# Substitutions in a minibinder against a bacterial coiled coil domain-containing protein

The target is a bacterial coiled coil domain-containing protein.

Target sequence: MRTRDEWVEQAKAKLDEWNAELDRLEGKAQSAKAEREAQYRRVIERLQGYRDEARERLEEIQRAGDDAWDDLREGLQKSWSALTEGFRAALDEFRSGGEPEAPPPPPTPESGPPEARS

Starting binder sequence: SMSKEQKKDRRRIMKALIQIMKFFRGMIKGLAEISDGATAAKIEKIAAKLQEVIEEAEEMLEELEAEDAA

This is the structural model for those sequences.
Amino acid sequence: MRTRDEWVEQAKAKLDEWNAELDRLEGKAQSAKAEREAQYRRVIERLQGYRDEARERLEEIQRAGDDAWDDLREGLQKSWSALTEGFRAALDEFRSGGEPEAPPPPPTPESGPPEARS
Amino acid sequence: SMSKEQKKDRRRIMKALIQIMKFFRGMIKGLAEISDGATAAKIEKIAAKLQEVIEEAEEMLEELEAEDAA
């Protein structure tokens, strides 16, 4: 049985997993070049803001009436499952492929004709 | 039939969930911003799938709001 309080606590635990990933990102920012560090920090600040707002929305759900929760519970569970699976998959891709020391994408491909002469 | 308070709580829950999903999608796209191009493309596909879930939830909210209009 999943009560509203149990569901909210489970969701808060998923936000806590996010805190650990933010800590990892901060470590990568600290070891990056100066211009890349600024890019990481802007993203980290935005992610922290999203986390804080998500927590407030969870508390709004927690304050809702039991009848409204019971009416929506199955739909909320399906949406939550899709959300947490997508978030997990994105983190897995990021950790597996996106290296913090990797250079930014090349600014210009070398597709122009050679300037050579014979 | 549902009371006015139950209908208002349903709308509040749906709005809160939709906002939470949008925040998570934003976080996913933030990871893509700091990834190389191949990794970013894979992460953007995941964000696109989540956008579909968000749109379904938004349609449900519109239906609730239409039912609740008086």
């Amino acid at each position: 049985m999943r009560t509203r309080d149990e569901w909210v606590e489970q969701a808060k635990a998923k936000l806590d997993e996010w805190n650990a990933e933010l800590d990892r990102l901060e470590g990568k920012a600290q070891s990056a070049k100066a211009e890349r560090e600024a890019q990481y920090r802007r993203v980290i600040e935005r992610l922290q803001g999203y986390r804080d707002e998500a927590r407030e929305r969870l508390e709004e759900i927690q304050r809702a009436g039991d009848d409204a929760w019971d009416d929506l519970r199955e739909g909320l569970q399906k949406s939550w499952s899709a959300l947490t699976e997508g978030f997990r998959a994105a983190l897995d891709e990021f950790r597996s492929g996106g290296e913090p020391e990797a250079p930014p994408p090349p600014p210009t491909p070398e597709s122009g004709p050679p300037e050579a002469r014979s | 039939s549902m009371s006015k308070e139950q209908k208002k709580d349903r709308r509040r829950i749906m709005k809160a969930l939709i906002q939470i999903m949008k925040f998570f999608r934003g976080m996913i796209k933030g990871l893509a911003e700091i990834s190389d191009g191949a990794t970013a493309a894979k992460i953007e596909k995941i964000a696109a799938k989540l956008q579909e879930v968000i749109e379904e939830a938004e349609e449900m909210l519109e239906e609730l709001e239409a039912e609740d209009a008086a």

All structures here are computer models, and every effect on binding is predicted from them rather than measured.

1. The binder substitutions I20F, M27I and L31Y make predicted binding much weaker than in the starting design. Ile20 rests against target Ala54, Arg57 and Leu58, and Leu31 against target Ala90, Leu91 and Phe94, but neither aromatic replacement finds a lasting contact. Ile27 keeps only target Trp18. The binder shifts as a whole, which suggests that this face of its first helix cannot accommodate the new shapes together.

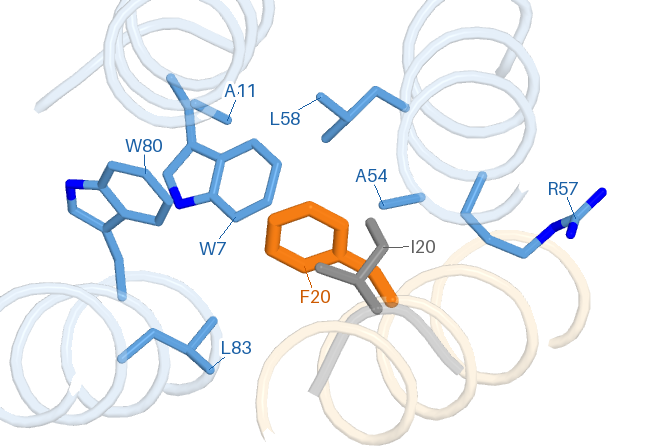
The I20F substitution, with the old side chain in gray, the new one in orange and target residues, including Ala54, Arg57 and Leu58, in blue. Throughout, dashed lines are the polar contacts of just the one model drawn; the description keeps to bonds found in a majority of the models.

2. Q6A, L17F and T39K bring a predicted gain over the starting design. In the binder's first helix, Leu17 meets only target Leu76, whereas Phe17 also reaches Trp7, Ile61, Ser79 and Trp80, plausibly filling a largely hydrophobic hollow. In the second helix, Lys39 hydrogen-bonds to the backbone of target Phe94. Ala6 mostly lets go of target Asp67. The credit cannot be divided, and all three substitutions are carried forward.

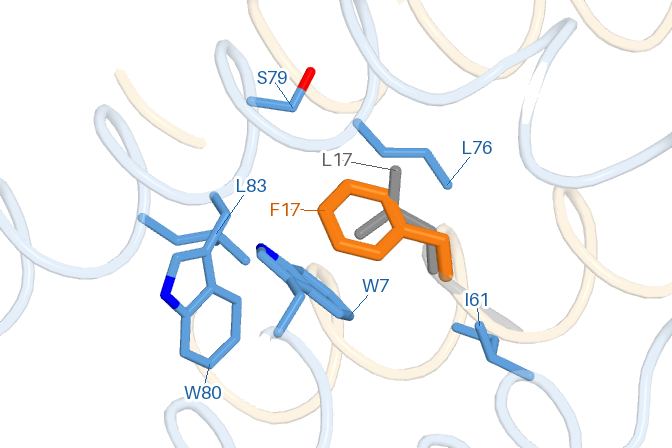
L17F beside target Trp7, Ile61, Leu76 and Trp80.

3. Adding M21E, I28V and V53Q is expected to help. Binder Gln53 stays against target Ser79 and adds a hydrogen bond to its backbone, something a valine side chain cannot do. The smaller Val28 still meets target Phe87 and Ala90, and Glu21 still lies against target Leu83. The new bond is a possible cause, though it is not tested alone. These substitutions join the best design so far.

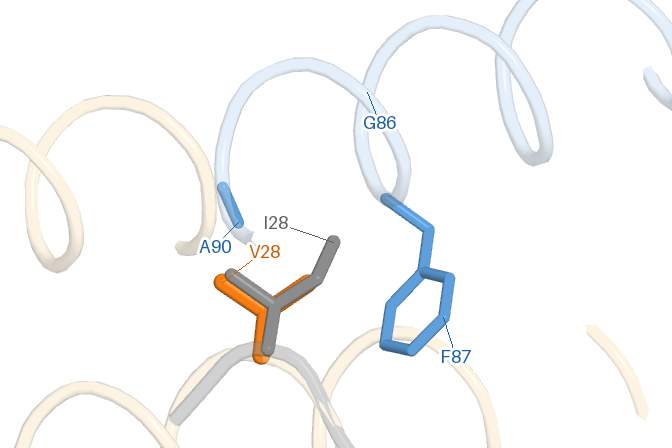
I28V with target Gly86, Phe87 and Ala90.

4. Against this updated design, M14W, E21V and I43Y give a large predicted loss. Binder Trp14 extends from target Leu72 to Gly75 and Leu76, Val21 keeps target Leu83, and Tyr43 adds a hydrogen bond to the backbone of target Phe94. Elsewhere, however, binder Phe17, Phe24 and Met27 lose target Ile61, Trp80 and Phe87, respectively. Added bulk may be disturbing the central packing.

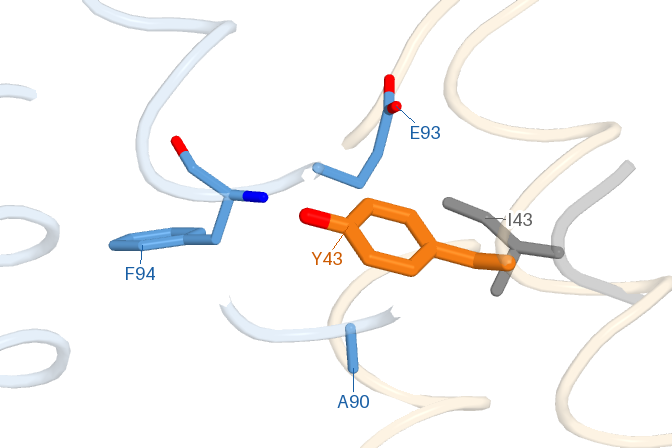
I43Y next to target Ala90, Glu93 and Phe94.

5. With F24S, E33Q and I34V, predicted binding is weaker than in the best design so far. Binder Phe24 sits among target Leu15, Trp80, Leu83, Thr84 and Phe87, while serine reaches only Leu83, probably leaving a cavity. Gln33 turns a salt bridge with target Arg46 into a hydrogen bond, and Val34 gives up contacts with target Arg36 and Gln39. Each change could contribute.

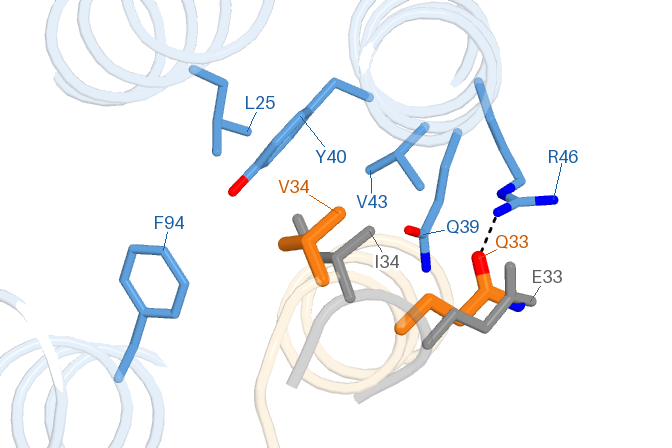
I34V and E33Q near target Gln39, Tyr40, Val43, Arg46 and Phe94.

6. D9L, D36L and I43L are expected to hurt. Binder Asp9 hydrogen-bonds to the backbone of Gly65 in a target loop, a bond that leucine's side chain cannot supply. Leu43 loses target Phe94, so even an isomer of isoleucine may fit differently here. Position 36, in the binder's loop, makes no persistent contact before or after.

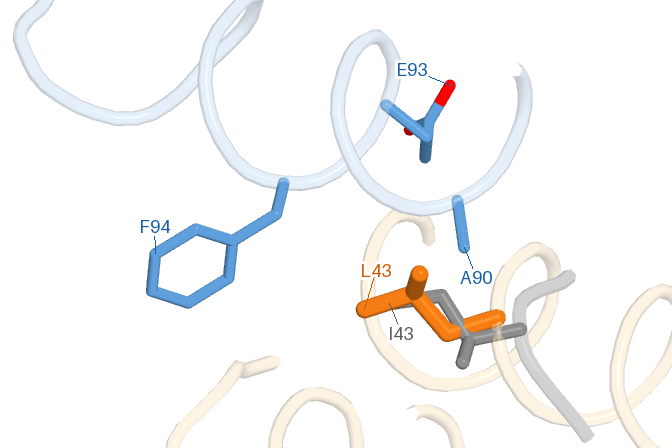
I43L with target Ala90, Glu93 and Phe94.

7. A16Q, E21S and G30I produce a predicted loss. Binder Gln16 adds target Glu60, Ser21 keeps target Leu83, and Ile30 settles against target Val43, Arg46, Leu47 and Tyr50. Nearby, binder Glu33 loses its backbone hydrogen bond to target Gln39, and binder Ile34 loses target Tyr40. Filling the space beside glycine may displace the end of the first helix.

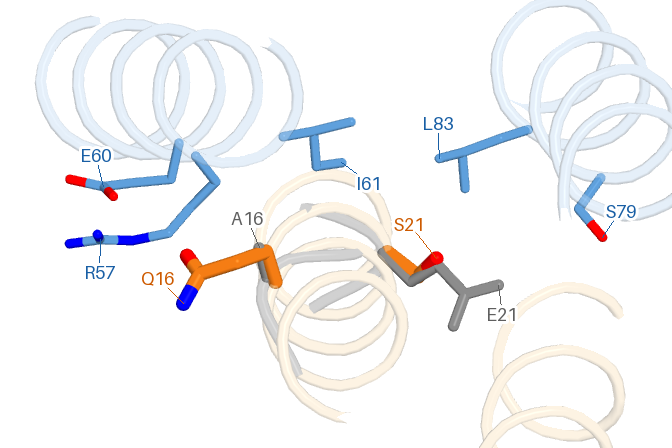
A16Q and E21S with target Arg57, Glu60, Ile61 and Leu83.

8. Predicted binding is far weaker with D9H, F24W and I43H. Binder His9 only grazes the target loop that aspartate bonds to. Trp24 gains a hydrogen bond to the backbone of target Leu83 but loses target Trp80 and Thr84. His43 retains only target Ala90, and nearby binder Lys39 loses its bonds to the target backbone. The damage appears to be spread across both helices.

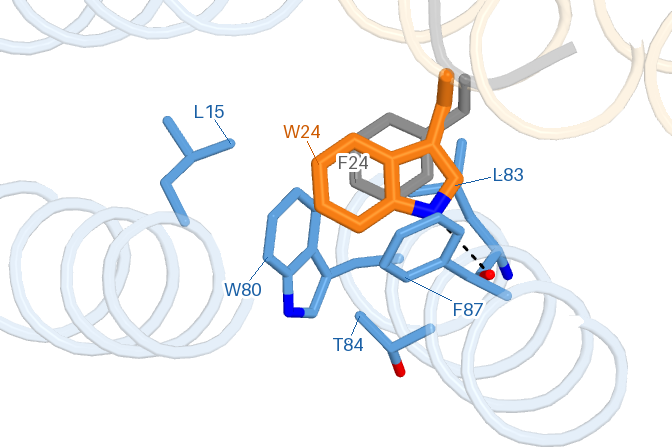
F24W among target Leu15, Trp80, Leu83, Thr84 and Phe87.

9. The step combining E21Y, I46E and L50V weakens predicted binding. Binder Tyr21 hydrogen-bonds to target Ser79, while binder Gln53 loses its own bond to that residue. Glu46 drops target Gly86 and places a charge beside target Ala89 and Ala90, whose side chains offer it no partner, a likely cost. Val50 keeps target Leu83.

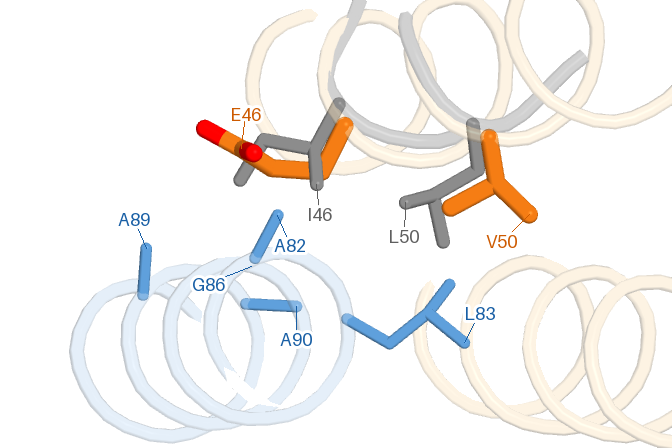
I46E and L50V facing target Leu83, Gly86, Ala89 and Ala90.

10. F17M, V28I and L31V leave predicted binding about the same. Binder Met17 holds target Leu76, Ser79 and Trp80 but not Ile61 or Leu83. Ile28 adds target Gly86, Val31 loses target Leu91, and binder Ile13 picks up target Leu76. Flexible, hydrophobic methionine seems able to stand in for the ring in this combination. The best design so far is unchanged.

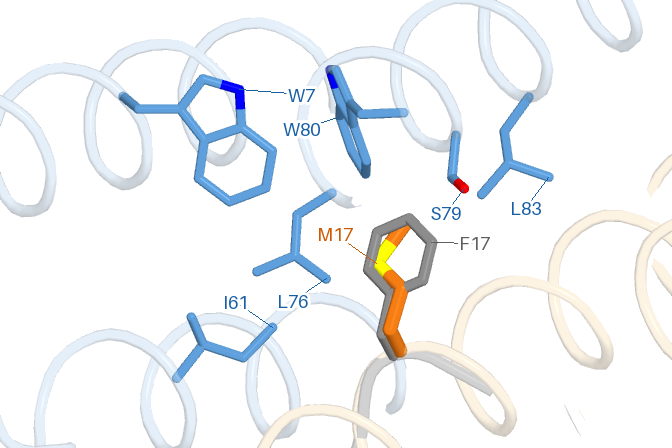
F17M near target Ile61, Leu76, Ser79 and Trp80.

11. Little predicted change follows from A6G, K7Q and F23L. Binder position 6 only brushes the target, and position 7 has no regular partner with either side chain. Leu23 meets target Tyr50, Glu53 and Ala54 just as phenylalanine does, suggesting that this patch does not require a ring. The substitutions are not kept.

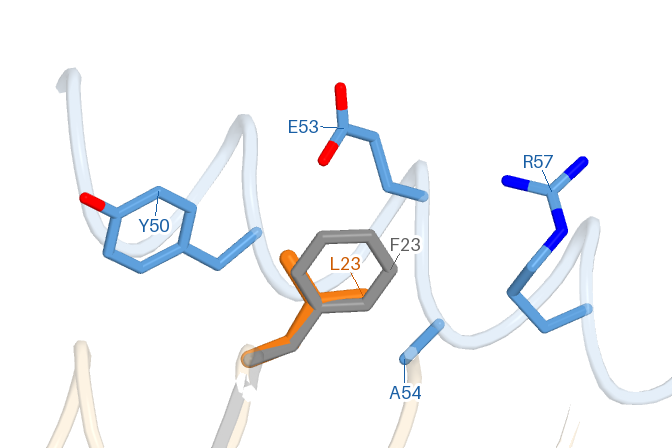
F23L beside target Tyr50, Glu53, Ala54 and Arg57.

12. R10M, F17L and Q53N cause a large predicted loss. The binder can no longer be placed reliably on the target, so new contacts cannot explain the result. On chemical grounds, methionine cannot keep the salt bridge from binder Arg10 to target Asp71, leucine offers less surface near target Trp80, and asparagine may fall short of target Ser79.

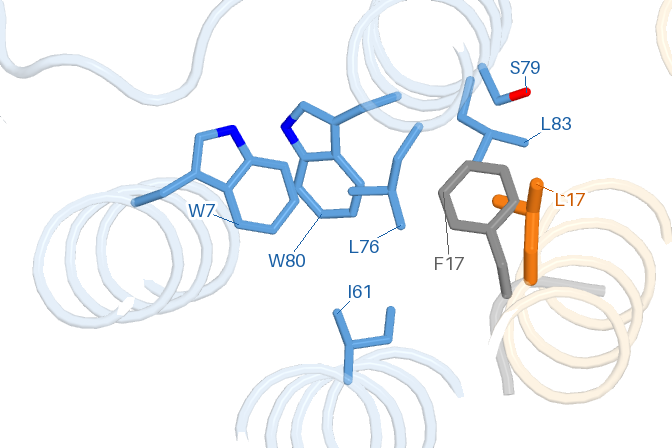
F17L with target Ile61, Leu76, Trp80 and Leu83.

13. D9T, A16F and F24W are predicted to weaken binding. Binder Thr9 hydrogen-bonds to target Asp67 instead of the Gly65 backbone, and Phe16 adds target Glu60. Trp24 keeps target Leu83 and Phe87 but loses Leu15, Trp80 and Thr84. As in step 8, the larger ring engages less of the pocket, which points to a poorer match in shape.

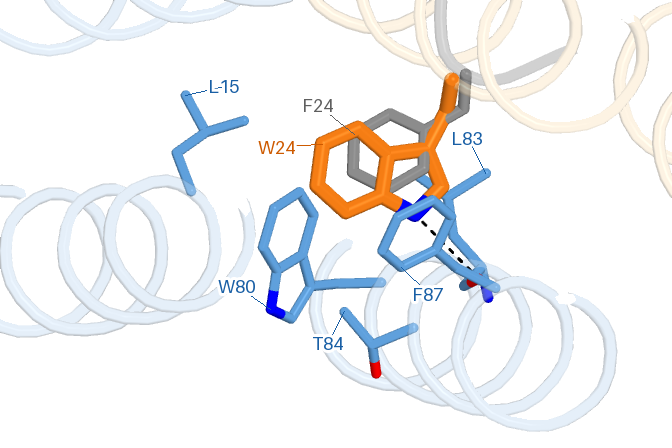
F24W shown with target Leu15, Trp80, Leu83 and Phe87.

14. A predicted loss accompanies A6V, Q19W and V28F, although each new side chain gains contacts. Binder Val6 rests on target Asp67 and Ala68, Phe28 adds target Gly86, and Trp19 spreads from target Arg57 to Tyr50, Glu53 and Ala54. Meanwhile, binder Phe23 loses target Glu53 and binder Met27 loses target Tyr50, so the tryptophan may compete for surface that is already well covered.

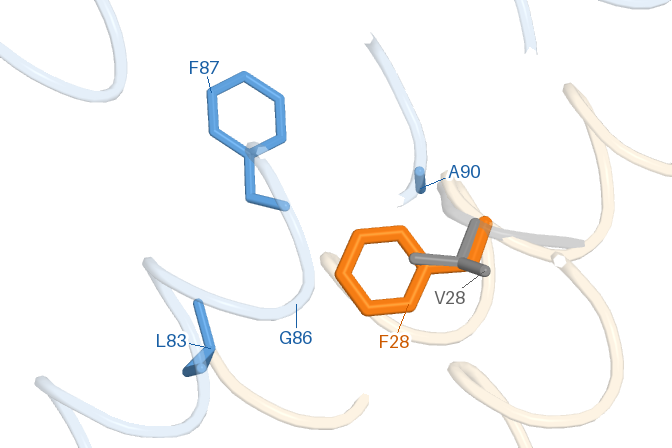
V28F against target Leu83, Gly86, Phe87 and Ala90.

15. I13W, M14Y and F24L are expected to hurt badly. Binder Trp13 reaches new partners, including target Arg4, Trp7 and Trp69, but leaves Ala64 and Ala68, and binder Asp9 loses its hold on the target loop. Tyr14 scarcely meets target Leu72. Leu24 gains target Trp18 while losing Leu15, Trp80 and Thr84. The new packing apparently fails to replace what is given up.

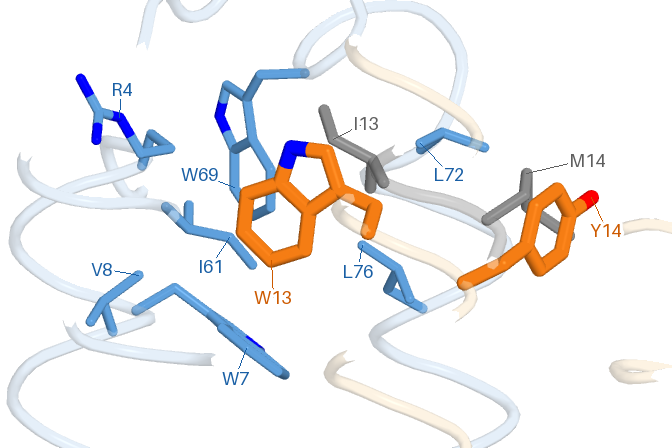
I13W and M14Y among target Trp7, Ile61, Trp69 and Leu72.

16. With D9R, R10H and I13K, predicted binding is much weaker. Binder Arg9 loses the target loop, and His10 makes a hydrogen bond to target Asp71 in place of a salt bridge. Lys13 pairs with target Asp67 but abandons Ile61, Ala64 and Leu72. A new charge pair is probably poor compensation for the lost hydrophobic packing and polar anchors.

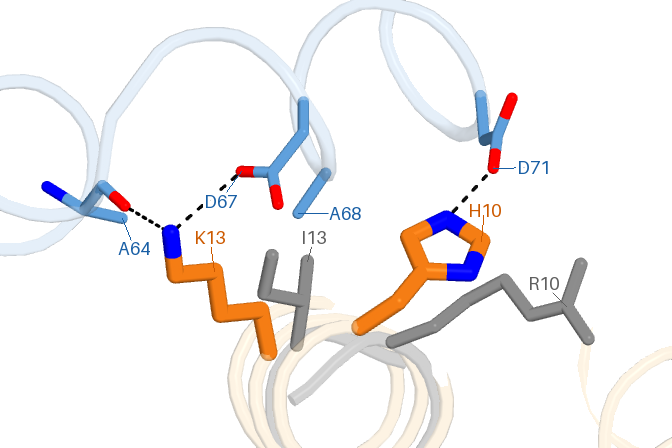
I13K and R10H near target Asp67, Ala68 and Asp71, with the old binder superimposed on the new pose.

17. F17D, G30P and I46M lead to a steep predicted loss. Binder Asp17 retains only target Leu76 and brings a charge to a largely nonpolar site. Pro30 touches target Val43 and Arg46, but proline lacks a backbone amide hydrogen and may strain the helix. Met46 trades target Gly86 for Glu93. The first two substitutions are the likelier causes.

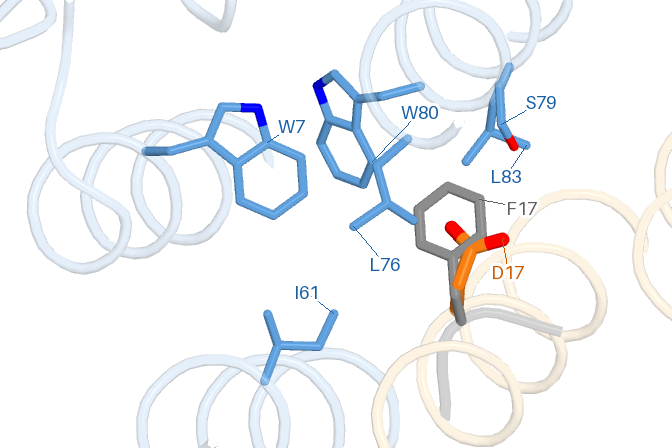
F17D beside target Ile61, Leu76, Trp80 and Leu83.

18. Predicted binding falls sharply with A16E, I20Y and K39L. Binder Glu16 forms a salt bridge with target Arg57 but also sits near target Glu60, which may repel it. Tyr20 adds target Ala54 and Leu83, while binder Phe17 loses target Trp80, possibly through crowding. Leu39 lies against target Glu93, Phe94 and Gly97 without lysine's hydrogen bonds to the backbone.

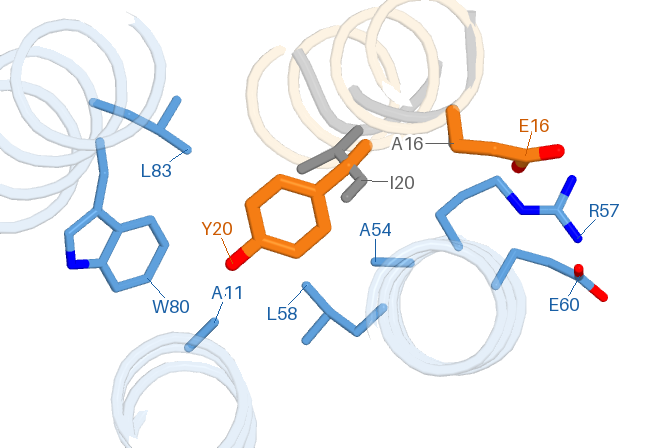
I20Y and A16E with target Arg57, Leu58, Glu60 and Trp80.

19. F24R, L31F and I43Y yield a large predicted loss. Binder Arg24 hydrogen-bonds to target Thr84 and the Leu83 backbone, but loses Leu15 and Phe87, and its charge is probably costly in this hydrophobic pocket. Phe31 exchanges target Ala90 for Leu47. Tyr43 bonds to the backbone of target Phe94, while binder Lys39 loses its bonds to target Phe94 and Ser96.

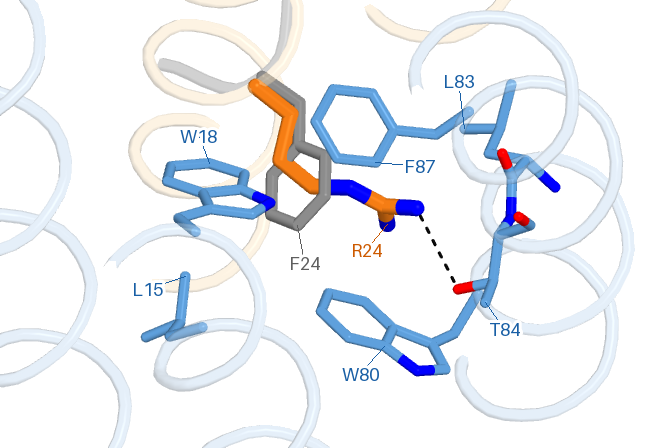
F24R among target Leu15, Trp80, Leu83, Thr84 and Phe87.

The best design overall comes from step 3 and carries Q6A, L17F, M21E, I28V, T39K and V53Q. Its predicted binding is much stronger than that of the starting design, and its interface is modelled with confidence.

Final binder sequence: SMSKEAKKDRRRIMKAFIQIEKFFRGMVKGLAEISDGAKAAKIEKIAAKLQEQIEEAEEMLEELEAEDAA

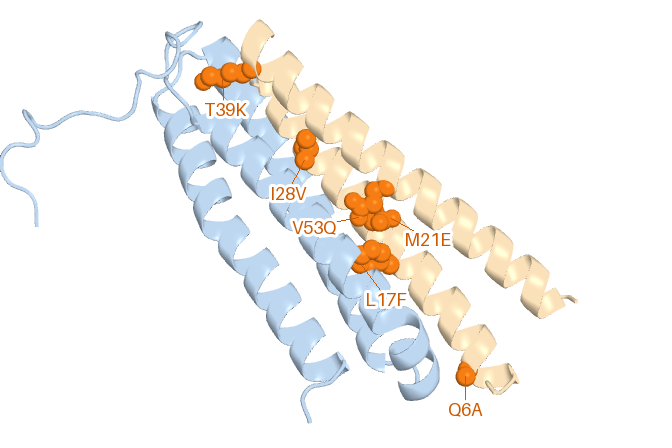
The final complex, with the target in pale blue, the binder in pale orange and side chains that differ from the start as orange spheres.

For this target, the predictions favor a closely fitted hydrophobic face on the binder's first helix, built from Ile13, Phe17, Ile20, Phe24, Met27, Leu31 and Ile34 and supported by Ile43, Ile46 and Leu50 on the second. Because substitutions come in groups, preferences at single positions are inferences. Binder position 17 suits phenylalanine, or perhaps methionine, reaching target Leu76 and Trp80. Position 24 favors phenylalanine and position 43 isoleucine, as every step replacing either brings a predicted loss. Positions 28 and 31 suit modest aliphatic side chains, and position 23 accepts leucine or phenylalanine.

Around this face, the predictions favor polar residues with definite partners. Binder Asp9, Lys39 and Gln53 hydrogen-bond to the target backbone, while binder Arg10, Glu33 and Lys42 form salt bridges with target Asp71, Arg46 and Glu93, respectively. The predictions disfavor charges at binder positions 13, 17, 24 and 46, aromatic rings at 20, 28 and 31, and proline within the first helix. They also argue against bulk that wins new contacts while its neighbors lose theirs.